A phenylalanine on a surface loop is the landmark of this site, with an aspartate two residues away and glycine-containing loops nearby. The target is a VWFA domain-containing protein from Panagrolaimus sp. PS1159, and the binder is a 69-residue minibinder that meets it with two helices. All structures and binding changes here are computed predictions, not experimental observations.

Target sequence: EKPEVSPPKKESSSGNDKKEVIKNKDCRYDIVFVIDASGSLRKRYQHQLEIASKLIDKFNFEKSQIGVIRYSGRKRSKVAISLGSKHTKEEFNAEFLHMPFMGGTTYTDEALDKAFEEITGPNIRADALPLVIVFTDGFSQPDPTESAKKIHAKSIPTFAIGITDGQIVNENELKSIASTPKNVFLDSNINELEQLFVKLSENC

Starting binder: SEARIEELRREGERGFRQQKEEDIEFYKENVDEVNSEGEEDKTPEQYREDILADFPHRVRMYVAQELSQ

Every replacement is made in the binder and compared with the current lead, initially the starting design.

## Round 1: position 62

The first replacement is tyrosine 62 to asparagine, in the second helix, where the ring rests against target Ile168. Predicted affinity decreases sharply. The variant has no reliable bound structure; a small polar amide is probably a poor substitute for the ring's hydrophobic surface.

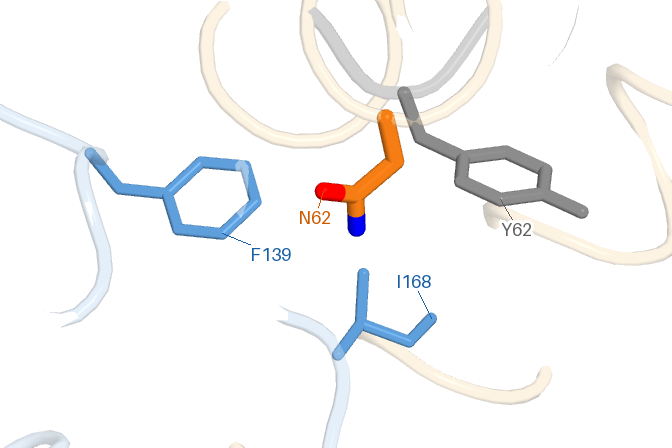
Tyrosine 62 to asparagine, overlaid on the earlier pose near target Phe139 and Ile168, with the old side chain gray, the new one orange and target residues blue. Dashes in these pictures mark polar contacts in a single prediction; a bond that most other predictions lack is treated as absent in the text.

## Round 2: position 19

Glutamine 19 to alanine shortens a first-helix side chain that lies against target Ser40. Predicted binding is much weaker. No convincing pose emerges, suggesting that this modest-looking contact helps seat the helix.

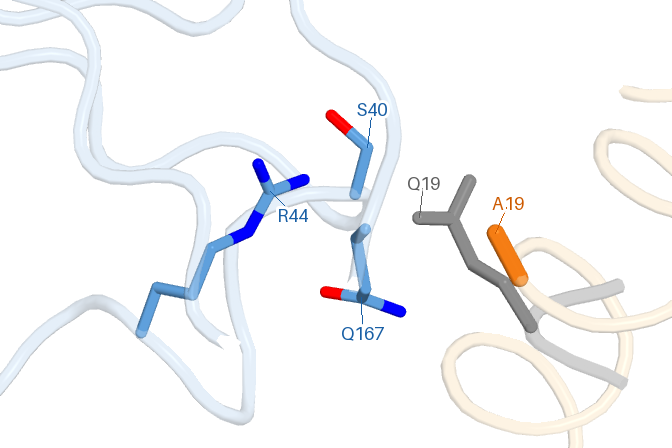
Glutamine 19 to alanine, overlaid on the earlier pose near target Ser40, Arg44 and Gln167.

## Round 3: position 58

Arginine 58 to leucine changes a second-helix residue that forms a salt bridge with target Asp137, hydrogen bonds to Ser40 and leans on Phe139. The replacement is predicted to be strongly deleterious. The binder cannot be placed with confidence, plausibly because leucine offers neither charge nor side-chain hydrogen bonds.

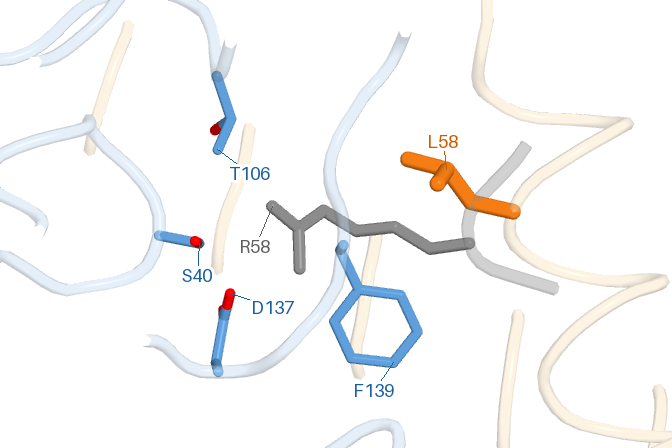
Arginine 58 to leucine beside target Ser40, Thr106, Asp137 and Phe139.

## Round 4: position 58

Arginine 58 to isoleucine puts a beta-branched side chain where arginine meets target Ser40, Asp137 and Phe139. It scores far below the current lead. Again the pose is uncertain, which points to the missing polar interactions more than to side-chain shape.

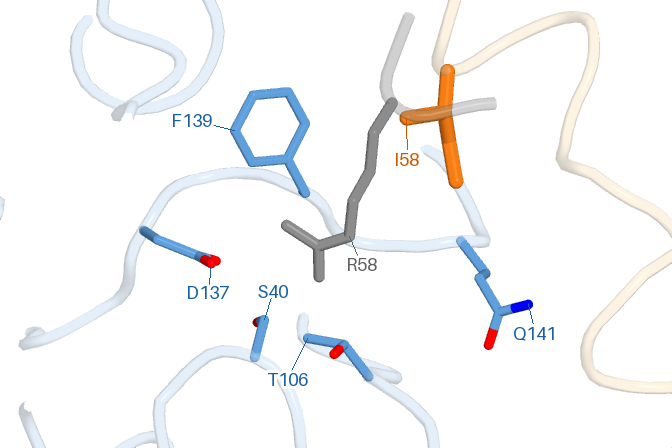
Arginine 58 to isoleucine beside target Ser40, Asp137, Phe139 and Gln141.

## Round 5: position 37

Glutamate 37 to glutamine removes a charge from the end of the first helix. The glutamate pairs with target Arg70 and Lys78, makes a backbone hydrogen bond to Lys78 and touches Pro100. The change is predicted to be neutral, and the lead stays. Only the Pro100 contact survives, so the salt bridges appear dispensable, perhaps because water competes for them.

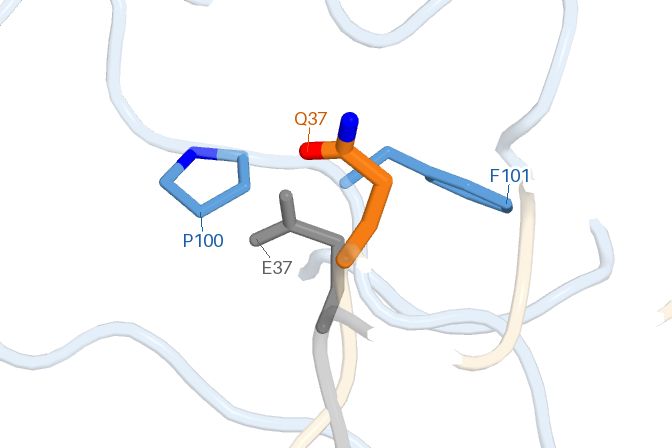
Glutamate 37 to glutamine near target Pro100 and Phe101, with the old binder overlaid on the new pose.

## Round 6: positions 22 and 23

Glutamate 22 to aspartate comes with aspartate 23 to asparagine, both in the first helix. Each original residue forms a salt bridge with target Arg42, and Glu22 also reaches Lys43. Predicted affinity increases, and this variant becomes the current lead.

Asp22 keeps the Lys43 pairing and makes a backbone hydrogen bond to Arg42. Asn23 settles against target Gly39 and Gly104, hydrogen bonding to the latter's backbone, while binder Phe26 gains contact with target Gly103. A neutral amide may suit the exposed backbone of these glycines, though neither replacement can be credited alone.

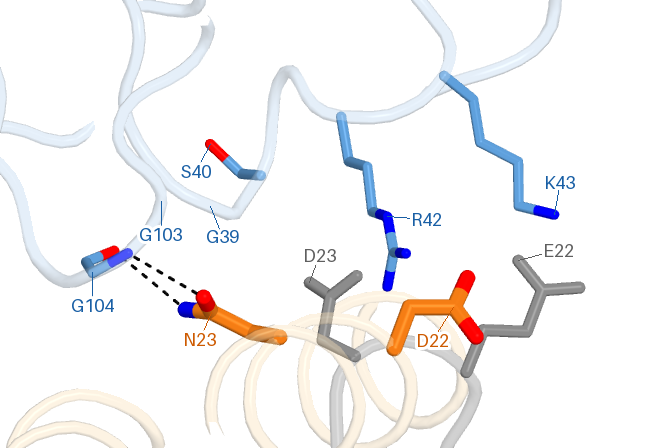
Glutamate 22 to aspartate and aspartate 23 to asparagine near target Gly39, Arg42, Lys43 and Gly104.

## Round 7: positions 20 and 50

This round combines lysine 20 to alanine in the first helix with aspartate 50 to isoleucine in the second. Lys20 has no consistent target contact, and Asp50 only grazes target Thr105. Predicted binding weakens greatly.

Ala20 remains out of contact, Ile50 presses against Thr105, and binder Tyr27 loses a hydrogen bond to the target Gly103 backbone. With several contacts gained elsewhere, the interface does not readily explain the drop.

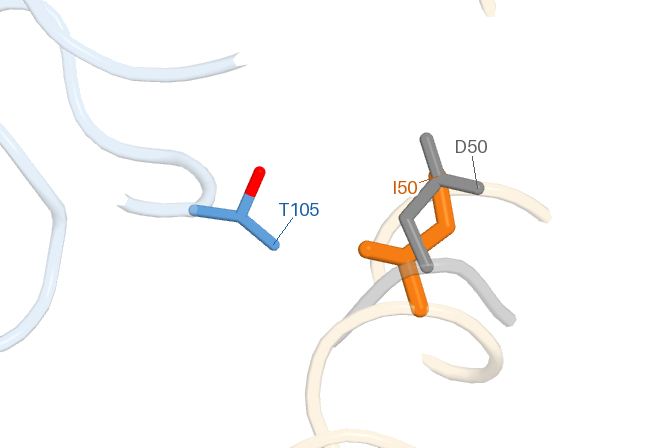
Aspartate 50 to isoleucine beside target Thr105.

## Round 8: position 27

Tyrosine 27 to glutamine alters a first-helix residue that lies on target Gly103 and Gly104 and hydrogen bonds to their backbone and that of Met102. The replacement is predicted to be strongly beneficial and joins the current lead. Gln27 retains just the Met102 hydrogen bond, so the contacts alone do not account for the gain. Tyrosine may fit this loop awkwardly.

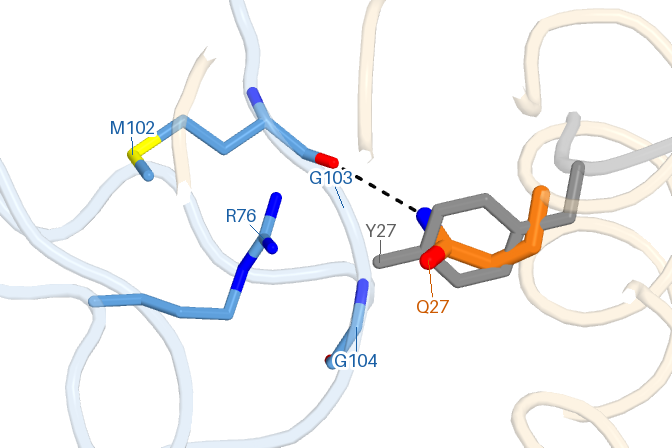
Tyrosine 27 to glutamine near target Met102, Gly103 and Gly104.

## Round 9: position 27

Glutamine 27 to phenylalanine exchanges the amide that bonds to the target Met102 backbone for a ring. Predicted affinity is about the same, so Gln27 stays. Phe27 loses that bond but covers target Gly103 and Gly104. Since a ring is tolerated, tyrosine's drawback may be its hydroxyl.

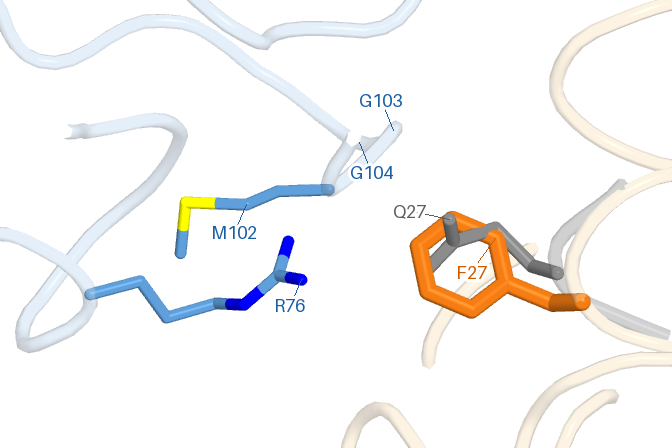
Glutamine 27 to phenylalanine near target Met102, Gly103 and Gly104.

## Round 10: positions 16 and 37

Phenylalanine 16 to tryptophan is paired with glutamate 37 to arginine. Phe16, in the first helix, sits against target Phe139 and Ile168, while Glu37 pairs with target Arg70 and Lys78. The variant scores well below the current lead.

Trp16 keeps both partners and adds target Ser40. Arg37 touches target Pro100 but brings positive charge close to Arg70. Repulsion could cost more than neutralizing the glutamate does, although the bulkier tryptophan may also contribute.

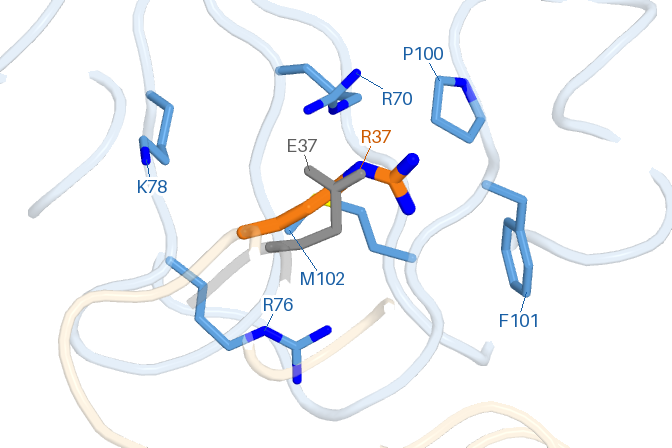
Glutamate 37 to arginine near target Arg70, Lys78 and Pro100.

## Round 11: position 26

Phenylalanine 26 to tyrosine adds a hydroxyl to a first-helix ring lying along target Phe101, Met102 and Gly103. Predicted binding is essentially unchanged, and Phe26 is kept. Tyr26 preserves the packing, reaches target Arg42 and hydrogen bonds to the Phe101 backbone. That bond may merely repay the cost of displacing water.

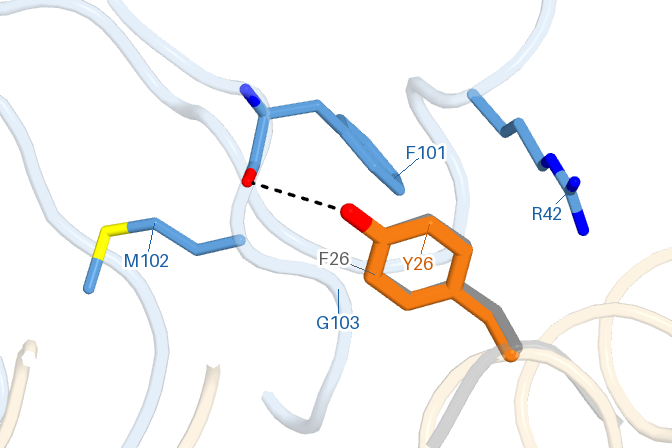
Phenylalanine 26 to tyrosine near target Arg42, Phe101, Met102 and Gly103.

## Round 12: positions 58 and 65

Arginine 58 to asparagine accompanies glutamine 65 to asparagine, both in the second helix. In the current lead, Arg58 engages target Ser40, Thr106, Asp137 and Phe139; Gln65 touches target Asn170 and bonds to the Asn172 backbone. Predicted affinity falls steeply. No dependable pose remains. Losing arginine could suffice, given earlier rounds, so the effect at position 65 is unresolved.

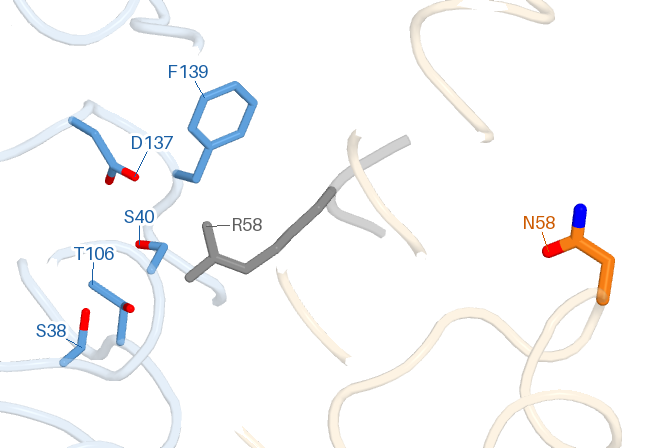
Arginine 58 to asparagine, overlaid on the earlier pose near target Ser40, Thr106, Asp137 and Phe139.

## Round 13: positions 23 and 27

Asparagine 23 to glutamine and glutamine 27 to tryptophan enlarge two neighbors on one helix face. Asn23 touches target Gly39 and Gly104 and bonds to the Gly104 backbone; Gln27 bonds to the target Met102 backbone. Together they are predicted to be highly deleterious.

Gln23 retains only the Gly39 contact, and Trp27 finds no lasting partner. Either or both may be too large for this surface.

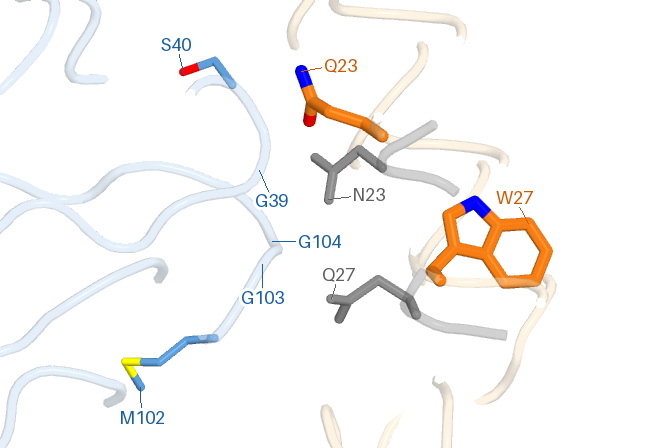
Asparagine 23 to glutamine and glutamine 27 to tryptophan near target Gly39, Met102 and Gly104.

## Round 14: position 39

Glutamate 39 to isoleucine changes a residue in the binder's connecting loop that touches target Lys75. It scores level with the current lead and is not adopted. Ile39 keeps the contact, suggesting that charge matters little here.

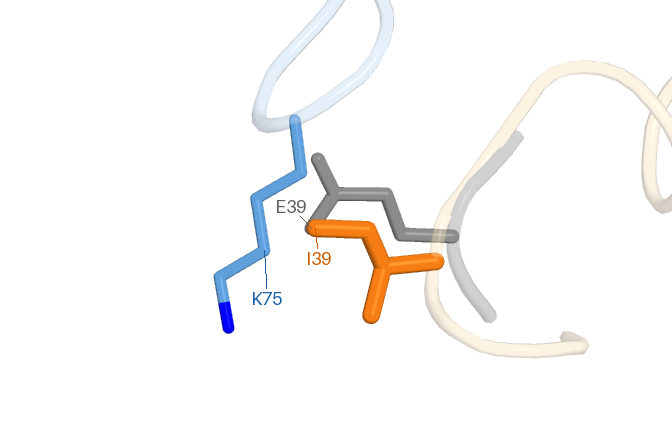
Glutamate 39 to isoleucine beside target Lys75.

## Round 15: position 23

Asparagine 23 to tyrosine introduces a ring where the amide nestles against target Gly39 and Gly104 and bonds to the Gly104 backbone. Predicted binding is far weaker.

Tyr23 reproduces those contacts, and some appear elsewhere, but binder Gln27 loses its bond to target Met102 and binder Glu37 loses its salt bridges. Similar losses are tolerated in earlier rounds, so they may be symptoms of the ring displacing the helix.

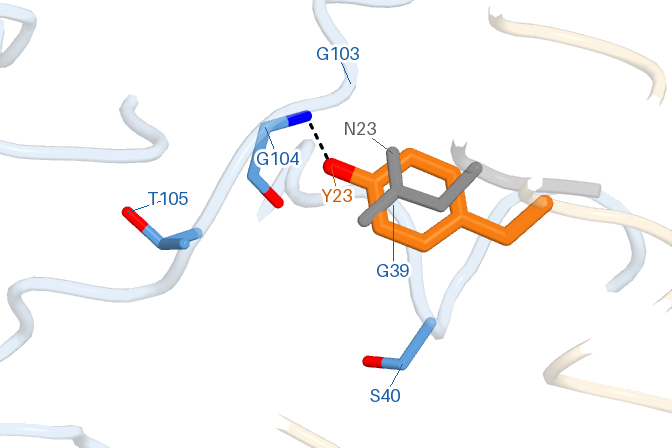
Asparagine 23 to tyrosine near target Gly39, Ser40, Gly103 and Gly104.

## Round 16: positions 39 and 58

Glutamate 39 to glutamine is combined with arginine 58 to methionine. Glu39 touches target Lys75, while Arg58 contacts target Ser40, Thr106, Asp137 and Phe139. Predicted affinity decreases.

Gln39 stays against Lys75 and adds a hydrogen bond between their backbones. Met58 keeps the Phe139 packing but none of the polar interactions, the likelier source of the loss. Its long, flexible chain may explain why this drop is milder than others involving position 58, though Gln39 could also help.

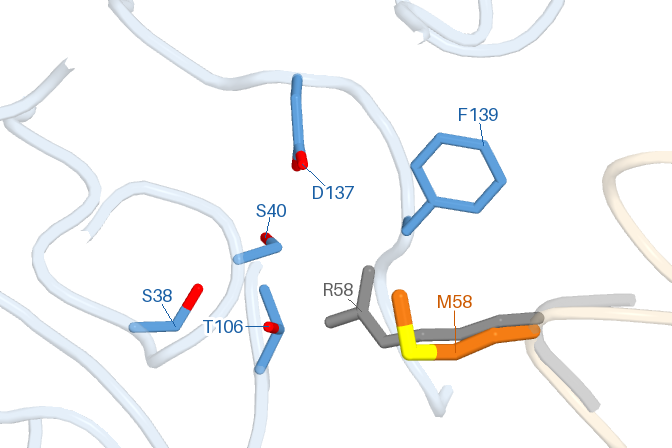
Arginine 58 to methionine near target Ser40, Thr106, Asp137 and Phe139.

## Round 17: positions 47 and 57

Tyrosine 47 to glutamine and histidine 57 to threonine both affect the second helix. Tyr47 brushes target Arg76; His57 rests on target Gln141 and hydrogen bonds to the backbone of Ser140 and Gln141. The pair scores far below the current lead.

Gln47 just reaches target Thr105, and Thr57 makes no persistent contact. Losing histidine's hold on the loop is a likely cause, but the replacements are not tested separately.

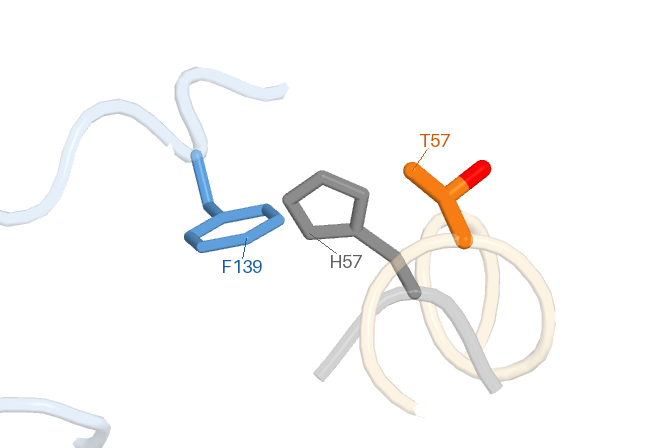
Histidine 57 to threonine near target Phe139, with the old binder overlaid on the new pose.

## What the target wants

The best design carries glutamate 22 to aspartate, aspartate 23 to asparagine and tyrosine 27 to glutamine. Its predicted binding is much stronger than the starting design's, with a confidently modelled interface.

Final binder: SEARIEELRREGERGFRQQKEDNIEFQKENVDEVNSEGEEDKTPEQYREDILADFPHRVRMYVAQELSQ

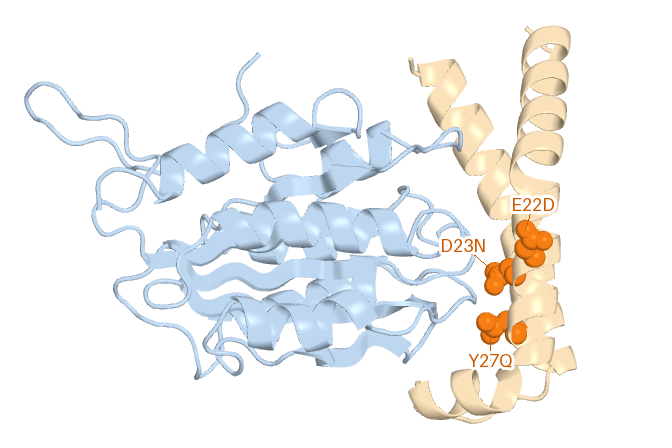
The final complex, with the target pale blue, the binder pale orange and side chains that differ from the start as orange spheres.

The predictions favor arginine at binder position 58, where one side chain pairs with target Asp137, bonds to Ser40 and Thr106, and lies against Phe139. Around it, binder Phe16, Met61 and Tyr62 cover the hydrophobic patch of target Phe139 and Ile168, and binder Gln19 meets target Ser40. Binder His57 and Gln65 supply backbone-directed hydrogen bonds and seem worth keeping, though they are changed only in pairs.

Along the target's glycine-containing loops, the predictions favor a compact asparagine at binder position 23, phenylalanine or tyrosine at 26, and glutamine or phenylalanine at 27. Positions 37 and 39 can each give up their negative charge.

They argue against uncharged replacements for Arg58, trimming binder Gln19 or Tyr62, tyrosine at 23 or 27 and, less certainly, positive charge at 37 next to target Arg70.